# A minibinder against a bacterial acylphosphatase

The target is an acylphosphatase from Gammaproteobacteria, a small enzyme that hydrolyses acyl phosphates. The site spans one face of a helix, the loop that follows it and the neighbouring strands.

Target sequence: MAEQTIRAYISGKVQGVGFRAAVKTEAESRGITGYVKNLADGRVKVIASGDESGVEGLVMWLHKGPAQAKVENVEVGSVEGEKLEKFEIR

Starting binder, 64 residues: ESDLERFERLAERAIASRDIELVEEALRLYIRIPLRYGPAALEGNRGRGERLHRRLIEIRQASR

Modelled complex:
């Protein structure tokens, strides 16, 4: 199966609501490596590498987020990236 | 039925819908198609992803 890497930027009420921890949990359940971090502009950035179905599922979940989040936009792009060995909160 | 054919059949109906499951189905296809077939596969459908996400937000806000 081809491995894919994407970069996502998530906007809305997405910081201070447990978003990064929830992303890590979802990514690990789908076999995805990469990282999630808060950005200074209020967005959350995700780098995710995994098989197509895992990446699809994670991106679909990002449109919802954890219960306390209010996701307003998810911007996704493909990136050529190094494979990380685990999923980290940064 | 191909993923693109299904997306094209569902997209405008989902955008006009109050059915969150229909909107989510269309959005899932919008996410899957470029991952599977490359970004050019949705070239004729540009803008529909933003409209689907916006519809999803509208439905969620109405349910509060």
């Amino acid at each position: 199966m081809a491995e894919q890497t994407i970069r996502a930027y998530i906007s809305g009420k997405v910081q201070g609501v447990g978003f990064r921890a929830a992303v890590k949990t979802e990514a690990e359940s789908r076999g995805i490596t990469g990282y999630v971090k808060n950005l200074a502009d209020g967005r959350v950035k995700v780098i995710a590498s995994g098989d197509e179905s895992g990446v699809e599922g994670l991106v679909m979940w990002l449109h919802k987020g954890p219960a306390q989040a209010k996701v307003e936009n998810v911007e996704v792009g493909s990136v050529e990236g190094e494979k990380l060995e685990k999923f980290e909160i940064r | 039925e191909s993923d693109l054919e299904r997306f094209e059949r569902l997209a405008e109906r989902a955008i006009a819908s109050r059915d969150i499951e229909l909107v989510e189905e269309a959005l899932r296809l919008y996410i899957r198609i470029p991952l599977r077939y490359g970004p050019a596969a949705l070239e004729g459908n540009r803008g529909r992803g933003e409209r689907l996400h916006r519809r999803l937000i509208e439905i969620r806000q109405a349910s509060r």

All structures and binding effects here are computed predictions, with nothing measured in the lab.

At the start, binder helix 2 lies against target E56, V59 and M60, while helix 4 reaches target H63, K64, V71 and E72. Each mutant is built on and compared with the baseline, the best design so far. Its mutations carry forward only if it becomes the new baseline.

## Along the target helix

Predicted binding strength for the mutant combining E24F, R28N, L35N and H53K is far lower than for the baseline. In the baseline, binder E24 forms a salt bridge with target K64, R28 and L35 rest against target E56, and H53 hydrogen-bonds to target H63 and the E72 backbone. The mutant cannot be placed reliably on the target, and the loss cannot be assigned to any one mutation.

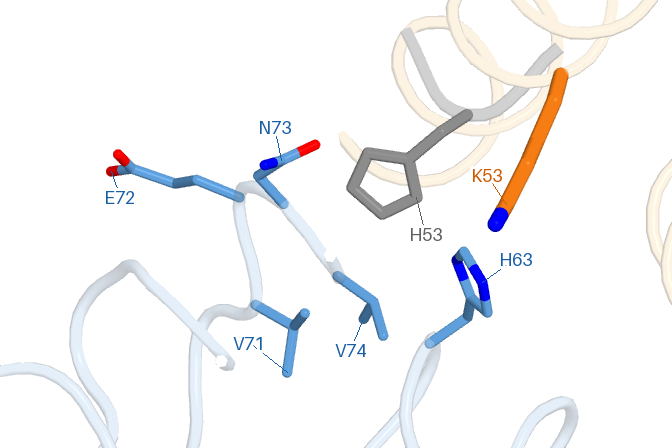
H53K overlaid on the earlier pose near target H63 and V71 to V74, with the old side chain gray, the new one orange and target residues blue. Here and below, any dashes link polar atoms that lie close in one sampled model; the discussion ignores those that don't recur across predictions.

The R28F mutant should bind the target far less avidly than the baseline. Binder R28 lies against target E56, whereas the phenylalanine version has no dependable binding pose. A flexible, positive side chain plausibly suits this acidic neighbour better than an aromatic ring does.

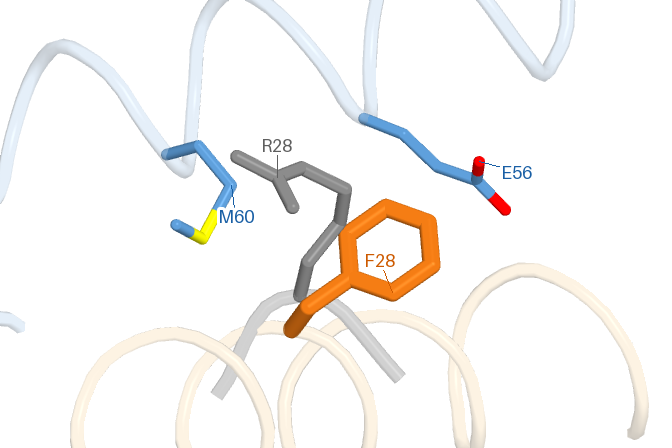
R28F with target E56 and M60.

When R60Y is introduced, the modelled complex is much tighter. The arginine on helix 4 touches only target K64, while the tyrosine lies against M60, H63 and K64. The ring probably covers more of the target helix, and it removes a positive charge beside a lysine. Binder R28, L35 and I57 also gain contacts with target M60, I6 and H63, respectively, though R36 and H53 lose some packing. This mutant becomes the baseline.

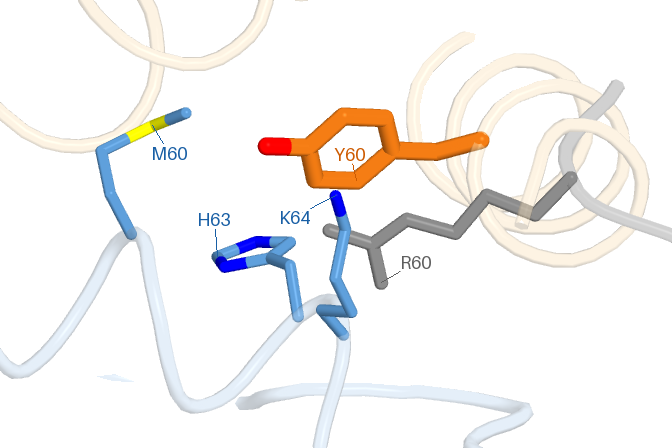
R60Y with target M60, H63 and K64, the old binder overlaid on the new pose.

Together, R28N, R32N, L35S and Q61R are expected to lower affinity sharply. In the baseline, binder R28 touches target M60, R32 pairs with target E56, and L35 sits against target Q4, I6 and E56. Binder Q61 hydrogen-bonds to the target backbone at H63, K64 and V71. With both helices altered and no trustworthy pose for the mutant, the individual effects remain unresolved.

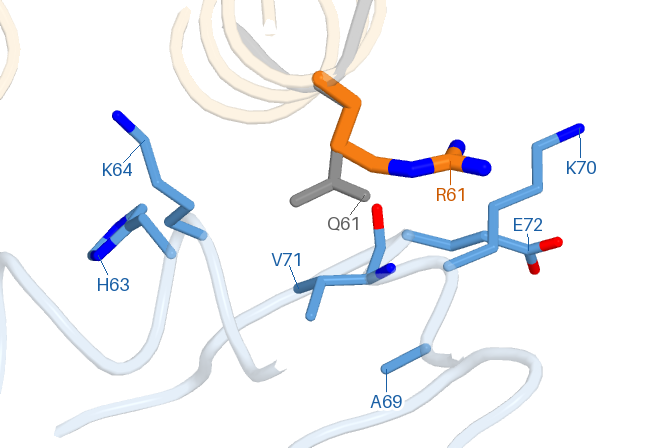
Q61R overlaid on the earlier pose near target H63, K64 and A69 to E72.

## Around target H63 and the adjacent strand

Of the baseline and the I57R mutant, the better predicted binder is the baseline, by a wide margin. Binder I57 fits against target H63, V71, E72 and N73. Arginine adds hydrogen bonds to the backbone of V71 and E72 but gives up H63 and N73, and binder L27 also loses target H63. The new polar bonds apparently do not make up for the fit of a compact hydrophobic side chain.

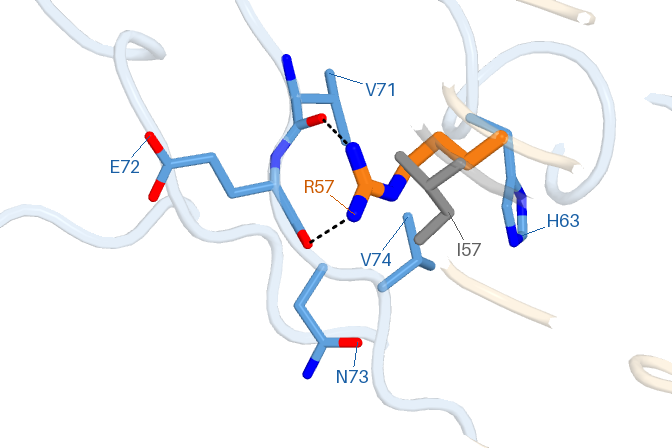
I57R with target H63 and V71 to V74.

Computed binding strength for the H53L mutant is far below that of the baseline. Binder H53 hydrogen-bonds to target H63 and lies against both it and V74, while leucine only grazes H63. The binder shifts, separating its L27 from target H63 and its I57 from target V71. Leucine's side chain cannot form the hydrogen bond, which may help hold the binder in position.

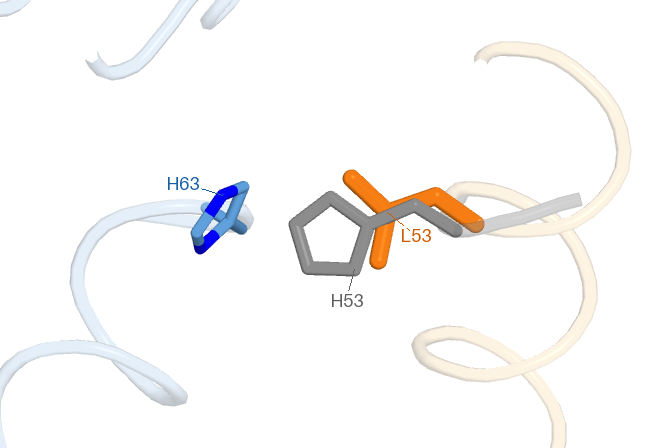
H53L with target H63, the old binder overlaid on the new pose.

The H53M mutant should bind much less avidly than the baseline. Methionine does maintain contact with target H63, but without a hydrogen bond, and the binder again shifts and loses the same L27 and I57 contacts. Taken with leucine, this suggests that hydrophobic bulk cannot replace histidine's polar ring.

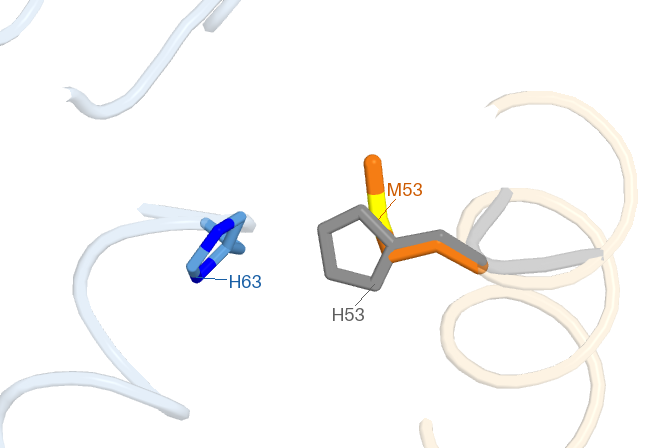
H53M with target H63, the old binder overlaid on the new pose.

With P34Q introduced, the complex is predicted to be tighter. Proline on binder helix 2 only brushes target V76 and S78. Glutamine rests against V76 and hydrogen-bonds to its backbone, probably satisfying an exposed polar group on the strand. Binder L35 gains contact with target G77 while losing its backbone hydrogen bond to target Q4. P34Q joins R60Y in the baseline.

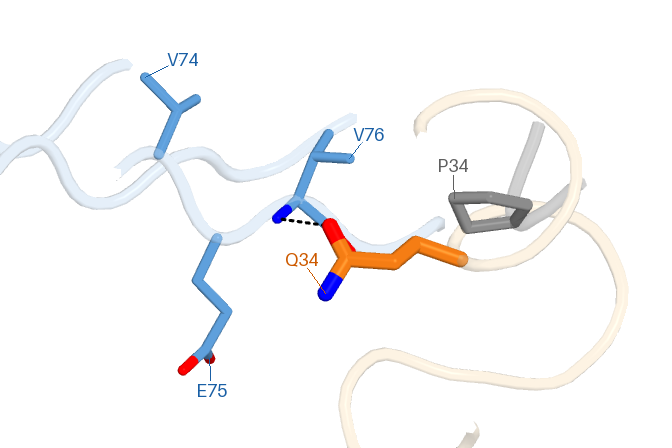
P34Q with target V74, E75 and V76.

## The target loop and the interface margins

A41F in the binder is expected to leave affinity about the same. Neither alanine nor phenylalanine at this helix 3 position makes lasting contact with the target, which likely explains why the extra bulk matters little. The baseline keeps alanine.

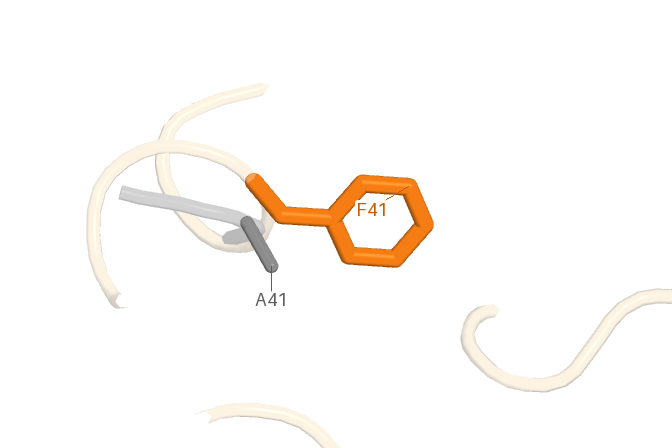
A41F, with no target residue close enough to draw.

Between the baseline and the mutant carrying E24L, Y30D, R32W and R64P, the prediction strongly favors the baseline. Binder R64 hydrogen-bonds to the target backbone at K64, G65, P66, A67 and A69, while proline has no lasting hold on that loop. R32W removes the salt bridge to target E56, Y30D loses a faint contact with target V74, and binder L24 still touches target M60. The lost loop bonds and salt bridge are plausible causes, but this mutant isolates neither.

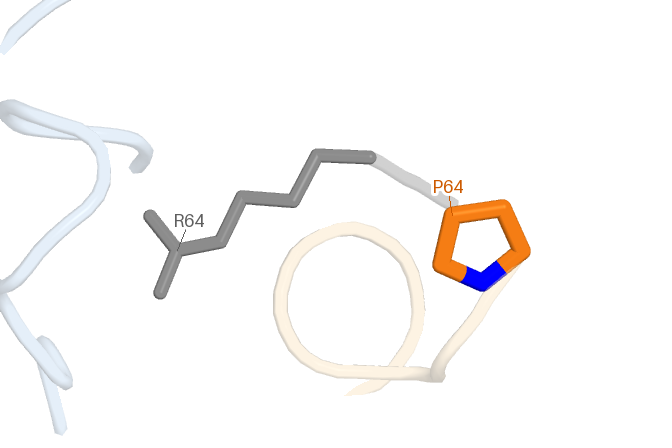
R64P, the old binder overlaid on the new pose, with no target residue close enough to draw.

Predicted binding strength for the R64K mutant is roughly level with the baseline. The binder's new lysine still hydrogen-bonds to the backbone of target K64, P66 and A69, though not G65 or A67. Either long, positive side chain seems able to serve the backbone carbonyls here. The baseline retains arginine.

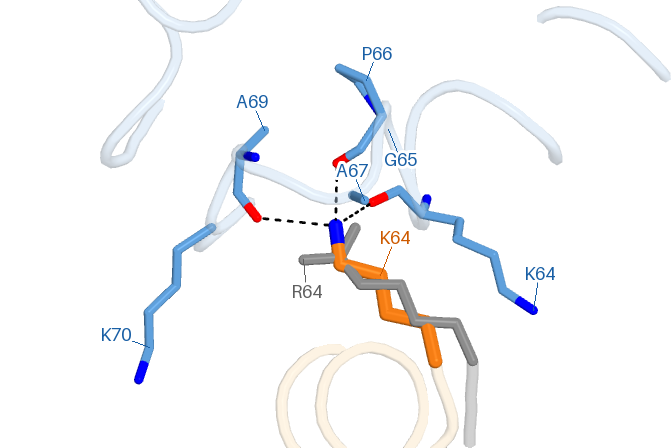
Binder R64K with target K64 to A67, A69 and K70.

The Q61V mutant should bind less avidly than the baseline. Binder Q61 hydrogen-bonds to the backbone of target K64 and V71, while the shorter, nonpolar valine merely touches K64. The binder shifts, gaining contacts around target E52, S53 and E56 but losing some at M60 and H63. The glutamine amide may therefore help set the position of the whole binder.

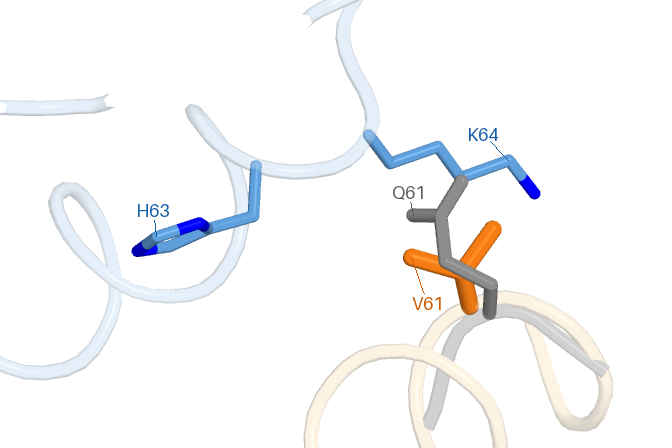
Q61V with target H63 and K64, the old binder overlaid on the new pose.

When E21R, A41F, L42M and G44Q are introduced together, the computed complex is tighter. None of these positions, on binder helices 2 and 3, touches the target consistently before or after, and binder H53 loses packing against target H63 and V74. The contacts do not explain the gain. A41F alone makes little difference, and the others are not tested separately. All four enter the baseline.

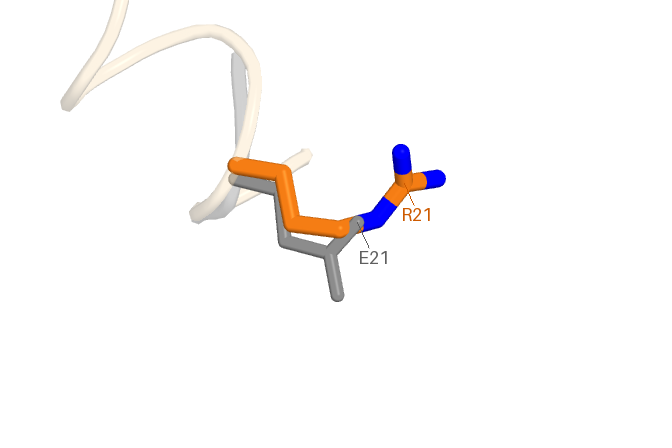
E21R, with no target residue close enough to draw.

S63F is expected to leave affinity essentially intact. Serine, near the end of binder helix 4, only skims target K64, and phenylalanine finds no stable partner. Binder H53 regains packing against target H63, while I57 and Q61 lose some of their contacts, with no evident net effect. The mutation is not kept.

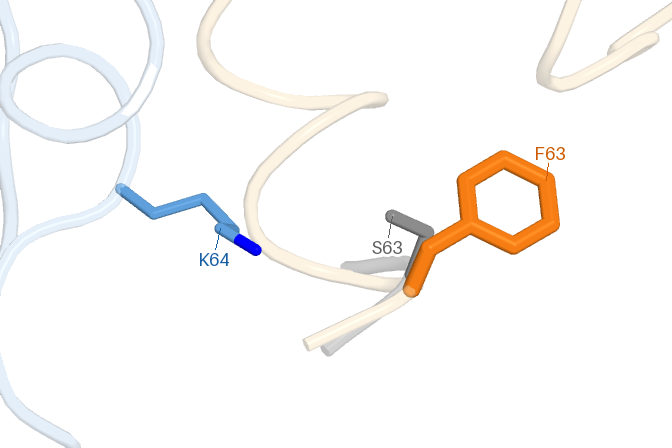
S63F with target K64.

Of the baseline and the Q61Y mutant, the baseline is predicted to be by far the better binder. Glutamine bonds to the target backbone at H63, K64 and V71, whereas tyrosine bonds to it at M60 and W61. The binder moves, its L27 and I31 leave target H63, and its Q34 loses the bond to target V76. Alongside Q61V, this suggests that the position needs both hydrogen bonding and glutamine's particular reach.

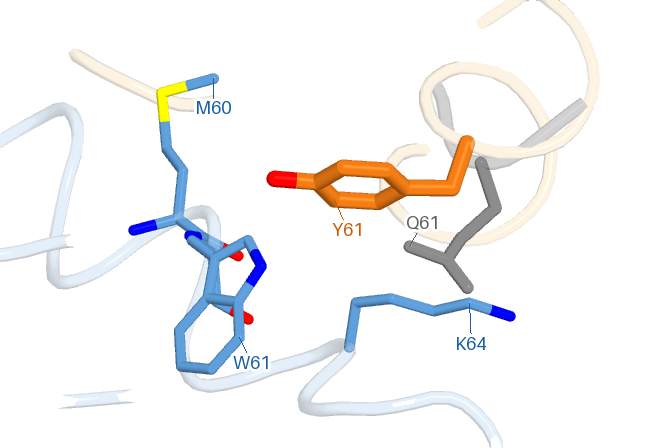
Q61Y with target M60, W61 and K64, the old binder overlaid on the new pose.

## The strands beside binder helix 2

Modelled binding strength for the L35V mutant is about equal to that of the baseline. Leucine lies against target I6, V76 and G77, while the smaller valine makes only glancing contact with Q4, I6, V76 and S78. Close packing at this edge appears to contribute little. Leucine stays.

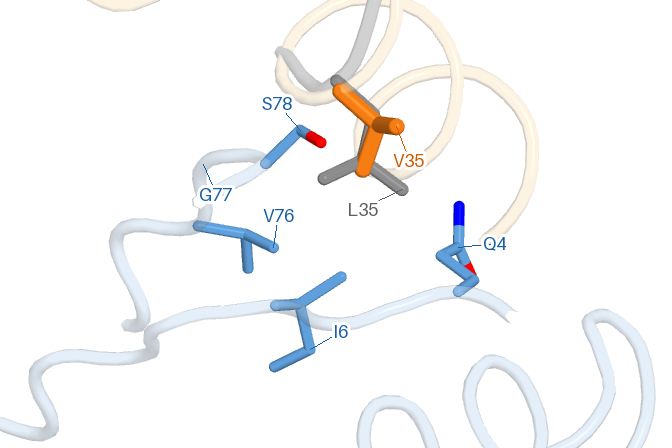
L35V with target Q4, I6 and V76 to S78.

## The whole interface

The best design carries E21R, P34Q, A41F, L42M, G44Q and R60Y. It is predicted to bind far better than the starting binder, and its interface is modelled with confidence.

Final sequence: ESDLERFERLAERAIASRDIRLVEEALRLYIRIQLRYGPAFMEQNRGRGERLHRRLIEIYQASR

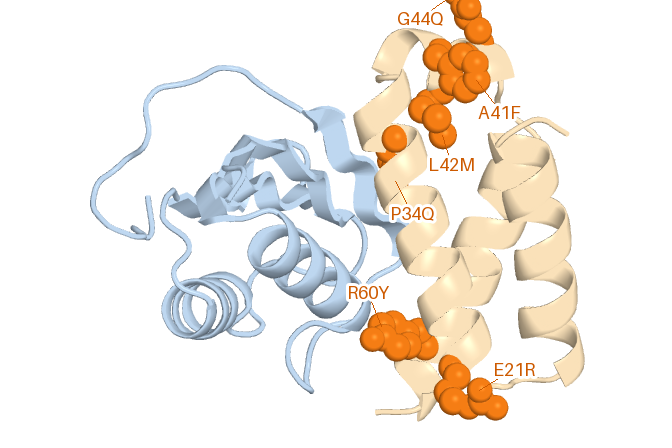
The final complex, with the target pale blue, the binder pale orange and side chains that differ from the start as orange spheres.

The predictions favor a binder that covers target M60 and H63 with hydrophobic and aromatic side chains: L27 and I31 from helix 2, and I57 and Y60 from helix 4. Around that patch, they favor well-placed polar groups. Binder H53 bonds to target H63 and N73, Q61 and Q34 engage the target backbone, and arginine or lysine at binder position 64 reaches the backbone of the target loop. Binder R28 and R32 complement acidic target E56, although only R28 is tested alone.

Binder positions 41 and 63 tolerate phenylalanine, and position 35 tolerates valine. The changes to avoid, on these predictions, are phenylalanine at 28, leucine or methionine at 53, arginine at 57, and valine or tyrosine at 61. New hydrogen bonds appear to be a poor trade when they cost the packing around target H63.